Biochemist: Which surface does this nanobody cover? The target is the C-terminal domain of an AMP-binding enzyme from Bacteroidota: MLDRISGLADSLIVNLEKKDGSDIMPLFVVIEDKAIFESISETIKQKLKEECSPRHVPDEIINVAEIPYTLSGKKMEVPVKKALMGLDVSKHMNRDASRNPHAMDVFVELAGKI

The starting binder, numbered sequentially along its chain, is: EVQLVESGGGLVQPGGSLRLSCAASGFTFSSYAMAWFRQAPGKEREFVAESFSDDLTRYGASVVGRFTMSRDDSKNTVYLQMNSLRAEDTAVYYCAARPRSSKTKEYDYWGQGTLVTVSS

Predicted complex (target, then binder):
Amino acid sequence: MLDRISGLADSLIVNLEKKDGSDIMPLFVVIEDKAIFESISETIKQKLKEECSPRHVPDEIINVAEIPYTLSGKKMEVPVKKALMGLDVSKHMNRDASRNPHAMDVFVELAGKI
Amino acid sequence: EVQLVESGGGLVQPGGSLRLSCAASGFTFSSYAMAWFRQAPGKEREFVAESFSDDLTRYGASVVGRFTMSRDDSKNTVYLQMNSLRAEDTAVYYCAARPRSSKTKEYDYWGQGTLVTVSS
């Protein structure tokens, strides 16, 4: 979906269900060049509206340095979700589990802050 | 004494642009996440954007693609570039700060606000 947007190197959307039963849906993006982020962000929003239902549009867009990947090249969506919920994800933060184990650090730091 | 002073608000036509600034003093700027919020008359305060660090910026979905936040640690200042402005962007815009070490969504410091009016 978003991989057809020039200047967008990577993305990950997660749905966080909070204790009070509300949901927040952040979209994490990796931008190749900060100078073009403004020019492609409206394109991102438009494509999400076209390709997702209105209630699946992200609540926030968060620019991060990289998305965590397993050794097999899959996005680590579930571990990122767990990290954002404040759960222990240390087993995913090493070279036996991830191609880029340090990519998880920012999500651990964001726990409880979004 | 901590101060956050917003500037750059004003009257602008739909489709126009404004750049807001927030000058900060009284704390170690590089240790704080800086954010913009807005509040329209009769509405709840709405998150707009946050510069958590040089490499991590968050945007509310209603402004993404139109607003760009940046920070300059050497000047203790954050900016909000607002493009393609719409009538619904009319609000008082507030600068806010929280420590990066904070474990909550709460912001410790707030500015007095700067009014942005988008009207023909």

Structural biologist: It covers the target's strand E60 to N63, the helix spanning K34 to K45, and the C-terminal stretch from V106 to I114. All structures and binding effects here come from computation, not measurement.

Biochemist: Binder T57, in CDR2, pairs its backbone with target N63. Does T57Y improve affinity?

Structural biologist: Yes, predicted affinity improves, and T57Y becomes the baseline. The pairing stays and another hydrogen bond to N63 appears. Binder D55 also reaches target K34 and N63, so the loop may sit better.

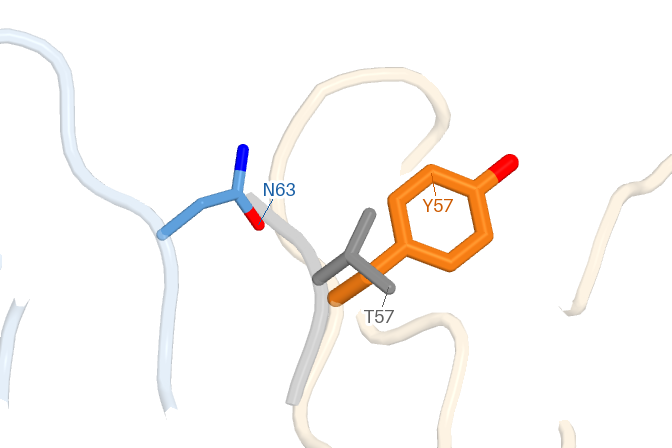
T57Y beside target N63, with the old side chain gray, the new one orange and target residues blue. Dashes in these pictures mark polar contacts in a single prediction; the text counts only contacts that most of the models share.

Biochemist: Binder R58, in CDR2, forms a salt bridge with target E60 and lies against I62 and I114. After R58Y, how well does it bind?

Structural biologist: Probably far less well, with no reliable pose predicted. Tyrosine cannot supply the positive charge that E60 presumably needs.

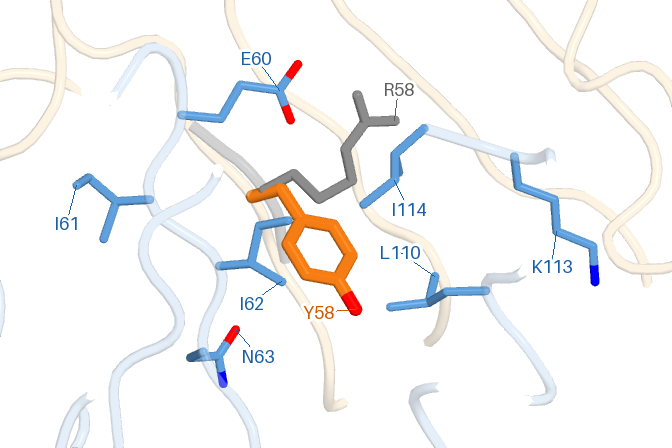
R58Y laid onto the earlier design's pose, near target E60, I62 and I114.

Biochemist: Binder L56, in CDR2, rests on target V106 and L110. True or false: L56Y costs binding.

Structural biologist: True, much of the predicted binding is lost, and the model finds no convincing placement. This hydrophobic patch may not accommodate a larger, polar-tipped ring.

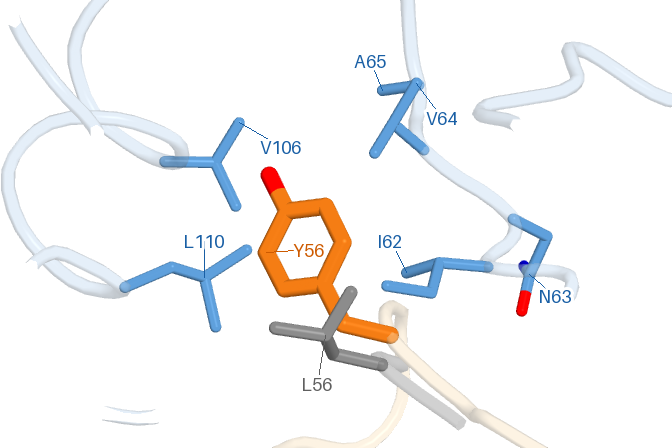
L56Y near target I62, V106 and L110.

Biochemist: Binder S102, in CDR3, only grazes target K113. Is S102Y an affinity-maturing substitution?

Structural biologist: No, it sharply erodes predicted affinity and leaves the pose uncertain. So light a contact doesn't explain that; perhaps the loop's shape depends on a small residue.

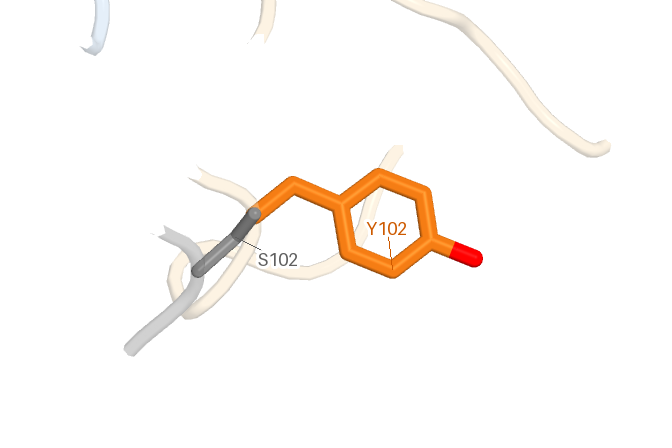
S102Y, with no target residue close enough to draw.

Biochemist: Binder F52, in CDR2, lies against target E109 and K113. Characterise the effect of F52K.

Structural biologist: Very unfavourable: modelled binding suffers, and no dependable pose emerges. Lysine might have paired with E109, but it removes an aromatic face and would put positive charge near K113.

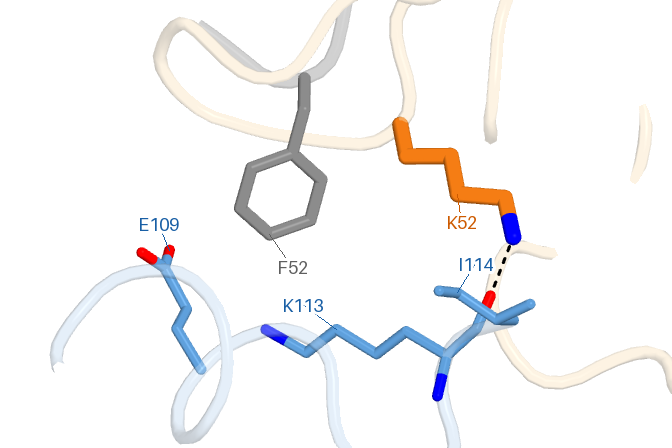
F52K near target E109, K113 and I114.

Biochemist: Binder Y57 hydrogen-bonds to target N63 through its backbone. Does Y57N improve affinity?

Structural biologist: No, predicted affinity is steady, and the baseline keeps tyrosine. Asparagine preserves those bonds, suggesting that the ring is dispensable here.

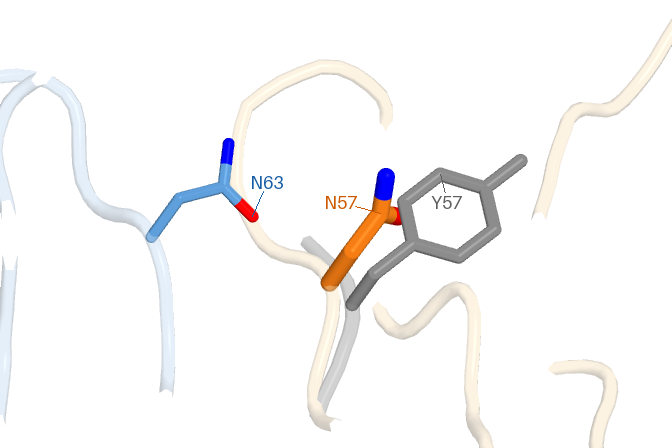
Y57N beside target N63.

Biochemist: Back to binder R58, with its bridge to target E60 and its packing on I62 and I114. How does the mutant R58I bind?

Structural biologist: Probably much more weakly, without a trustworthy pose. Neither an aromatic nor an aliphatic replacement serves, which points to arginine's charge and reach.

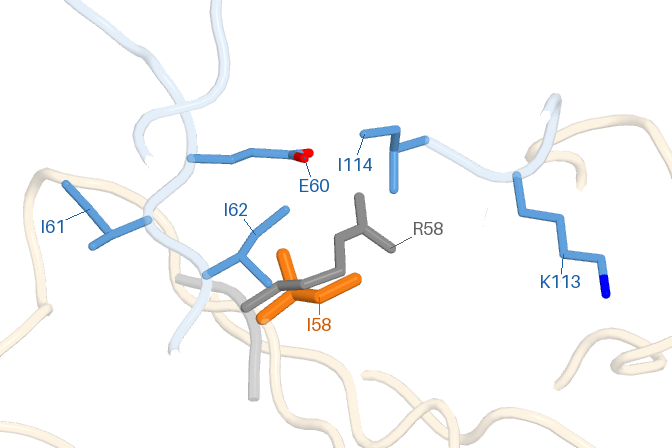
R58I near target E60, I62 and I114.

Biochemist: Binder K105, in CDR3, contacts target K113 and I114, near the like-charged K18. True or false: K105R costs binding.

Structural biologist: False; it gains predicted binding and joins the baseline. Arginine adds packing against target K18 and a backbone hydrogen bond with G112. These plausibly outweigh the remaining repulsion, and the lost contacts of binder F52 with E109 and L56 with L110.

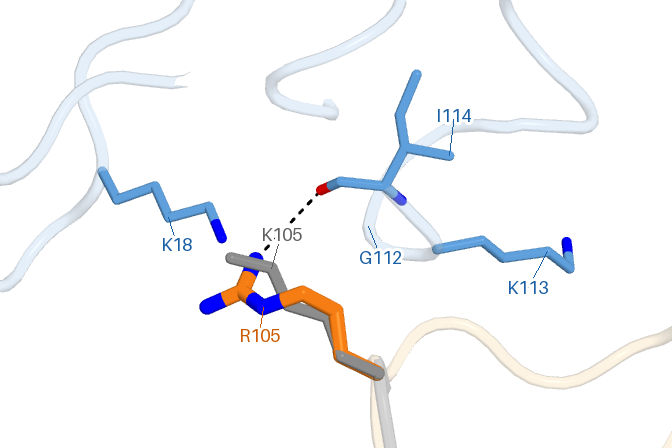
K105R among target K18, G112, K113 and I114.

Biochemist: Binder F52 now sits on target L110 and K113, while T104, in CDR3, brushes G112 and K113. Would F52W+T104V mature affinity?

Structural biologist: No, computed affinity falls steeply. W52 adds contact with target I114, but V104 only skims G112, and binder S102 loses its hydrogen bond to K113. CDR3 may be displaced, though neither substitution can be singled out.

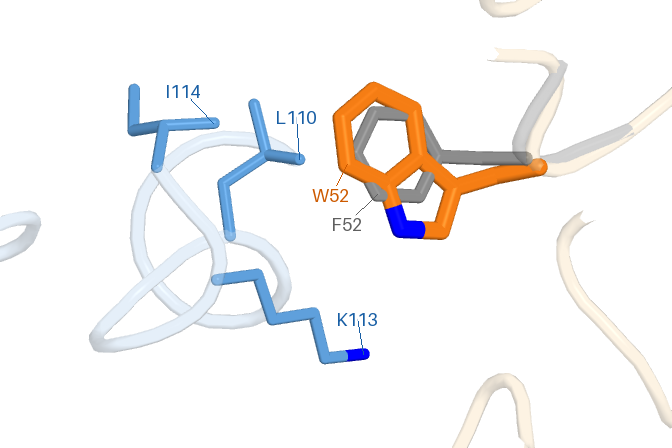
F52W, from F52W+T104V, near target L110, K113 and I114.

Biochemist: Binder Y57 still pairs with target N63. What is the effect of Y57E?

Structural biologist: Unfavourable: predicted binding suffers. Glutamate gains a salt bridge with target K34, but binder residues 55 and 57 each lose a hydrogen bond to N63, and S102 loses one to K113. The new charge pair apparently doesn't compensate.

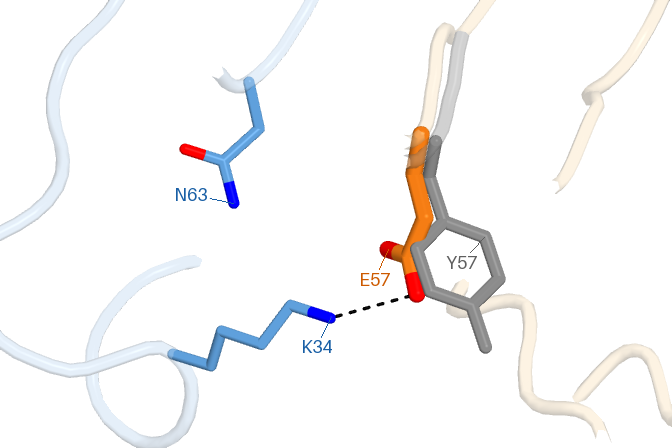
Y57E beside target K34 and N63.

Biochemist: Binder D55, in CDR2, has a salt bridge with target K34 and a backbone hydrogen bond to N63. Does D55P raise affinity?

Structural biologist: No, modelled affinity holds level, so the baseline stands. Proline keeps the N63 bond and gives up the bridge, which therefore seems to contribute little.

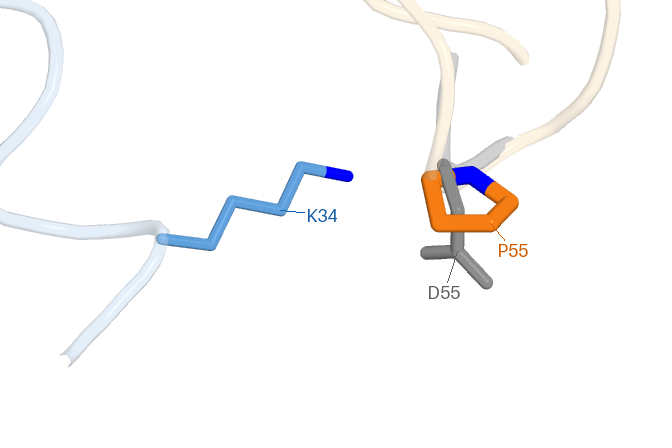
D55P beside target K34.

Biochemist: Binder L56 now leans on target V106. After L56H, how well does it bind?

Structural biologist: Probably far worse, with no credible placement. Like tyrosine, histidine brings a ring with polar atoms to a patch that seems to prefer aliphatic packing.

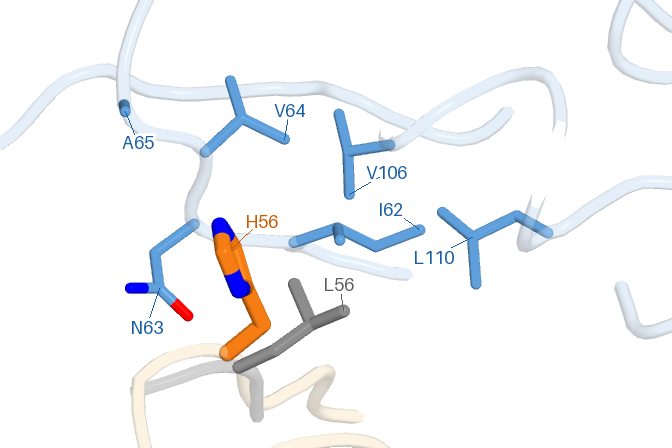
L56H near target I62, V106 and L110.

Biochemist: Binder K103, in CDR3, hydrogen-bonds to the backbone of target V108, close to the positive K113. True or false: K103E costs binding.

Structural biologist: True, predicted binding declines. Glutamate loses that bond and merely brushes target G112. Lysine's donation to a carbonyl near the helix end probably matters more than its repulsion from K113.

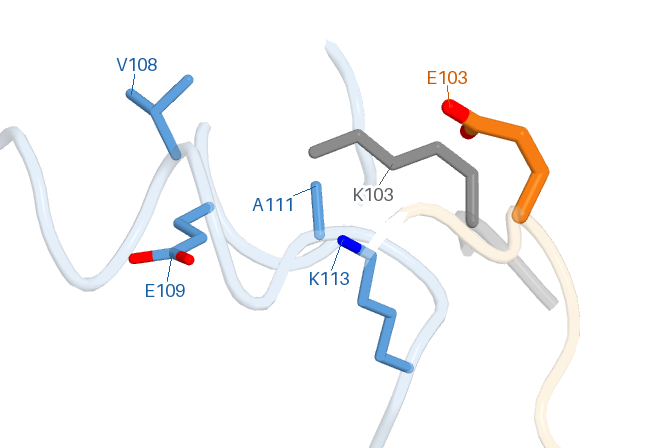
K103E near target V108, E109, A111 and K113.

Biochemist: Return to binder D55, which engages target K34 and N63. Is D55I affinity-maturing?

Structural biologist: Yes, it matures predicted affinity and enters the baseline. Isoleucine makes only faint contact with K34 and N63, so the contacts don't explain the gain. Proline also removes the charge without helping, so that alone seems insufficient.

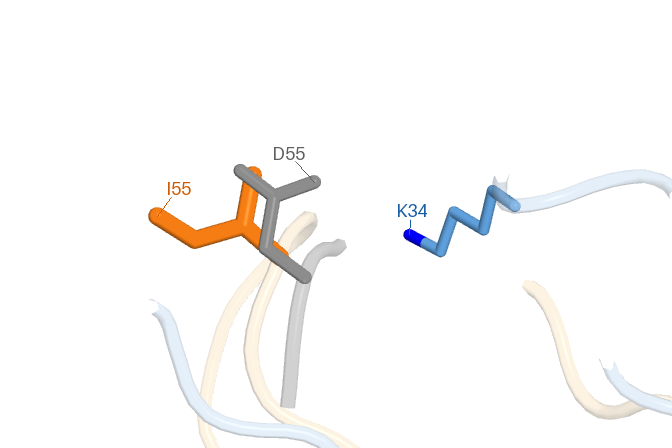
D55I beside target K34.

Biochemist: In this baseline, binder Y57 lies against target K34. Characterise Y57W.

Structural biologist: Unfavourable: computed binding weakens. Tryptophan touches K34 and both packs against and hydrogen-bonds with N63, but binder R100 loses its salt bridge to target E109. The local gain may come at CDR3's expense.

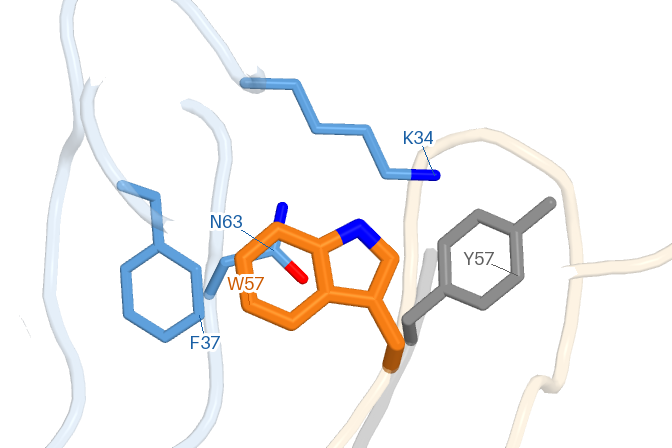
Y57W near target K34, F37 and N63.

Biochemist: Binder Y57 contacts target K34, and R98, in CDR3, rests on K113 and hydrogen-bonds to its backbone. Does Y57W+R98S improve affinity?

Structural biologist: Yes, predicted affinity improves, and both are carried forward. W57 spreads across target K34, F37 and N63, while S98 makes no lasting contact. Binder R58 now bonds to the K113 backbone, and I55 and L56 gain packing on A65 and L110. Since Y57W alone does worse, R98S makes the difference alongside tryptophan, perhaps by making room for R58. Its effect by itself is unknown.

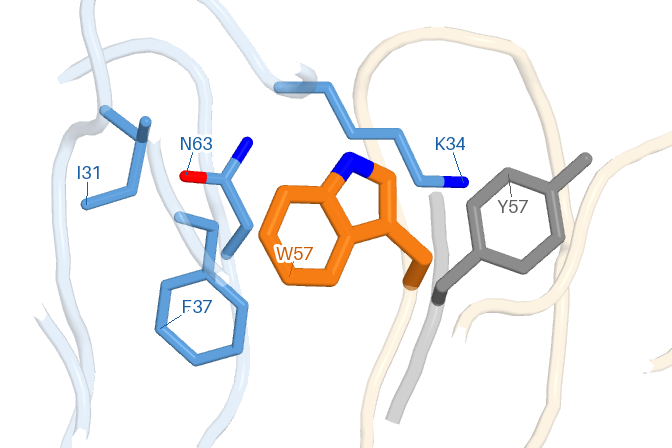
Y57W, from Y57W+R98S, near target I31, K34, F37 and N63.

Biochemist: Binder R58 and R105 now both form salt bridges with target E60. R58 also contacts I62 and K113, and R105 contacts G112 and K113. How does R58Y+R105D bind?

Structural biologist: Probably far less well, and no firm pose is found. E60 would lose both partners and face an acid. R58Y is already very damaging in an earlier baseline, so R105D's share is unclear.

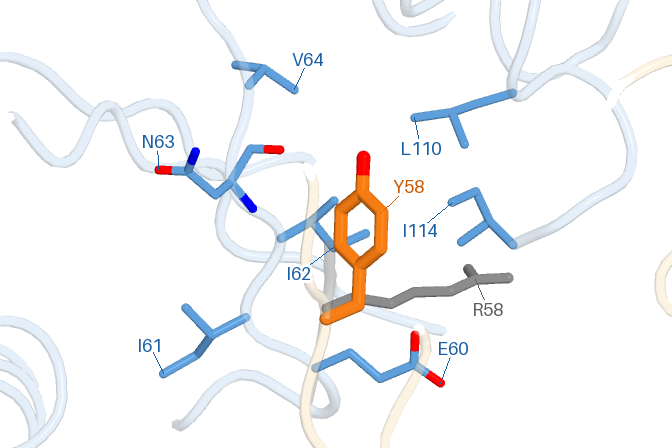
R58Y, from R58Y+R105D, laid onto the earlier design's pose near target E60, I62 and I114.

Biochemist: Which design is best overall?

Structural biologist: The one carrying D55I+T57W+R98S+K105R, which has a confidently modelled interface and is predicted to bind far better than the start: EVQLVESGGGLVQPGGSLRLSCAASGFTFSSYAMAWFRQAPGKEREFVAESFSDILWRYGASVVGRFTMSRDDSKNTVYLQMNSLRAEDTAVYYCAASPRSSKTREYDYWGQGTLVTVSS

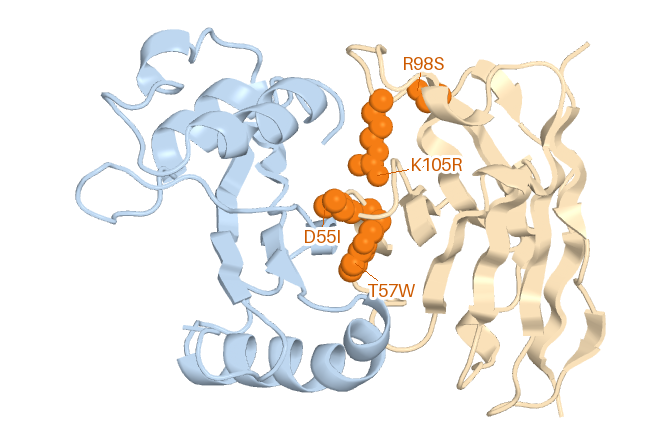
The final complex, with the target pale blue, the binder pale orange and side chains differing from the start as orange spheres.

Biochemist: So what does this target want from a binder?

Structural biologist: The predictions favour backbone pairing along the target's strand: binder W57 with N63, Y59 with I61, and framework A61 with D59. Framework V64, never varied, covers target F37, S41 and K45.

For side chains, they favour arginines at binder 58 and 105 around target E60, leucine at 56 on V106 and L110, and phenylalanine at 52 against L110. Isoleucine suits 55, and tryptophan suits 57 when accompanied by serine at 98. In CDR3, they favour keeping S102 and K103 near the target's C-terminal stretch.

They disfavour uncharged replacements at binder 58, polar rings at 56, lysine at 52, bulk at 102, and glutamate at 57 or 103. Salt bridges to target K34 appear to offer little, so preserving the interactions around E60 and K113 looks the better priority.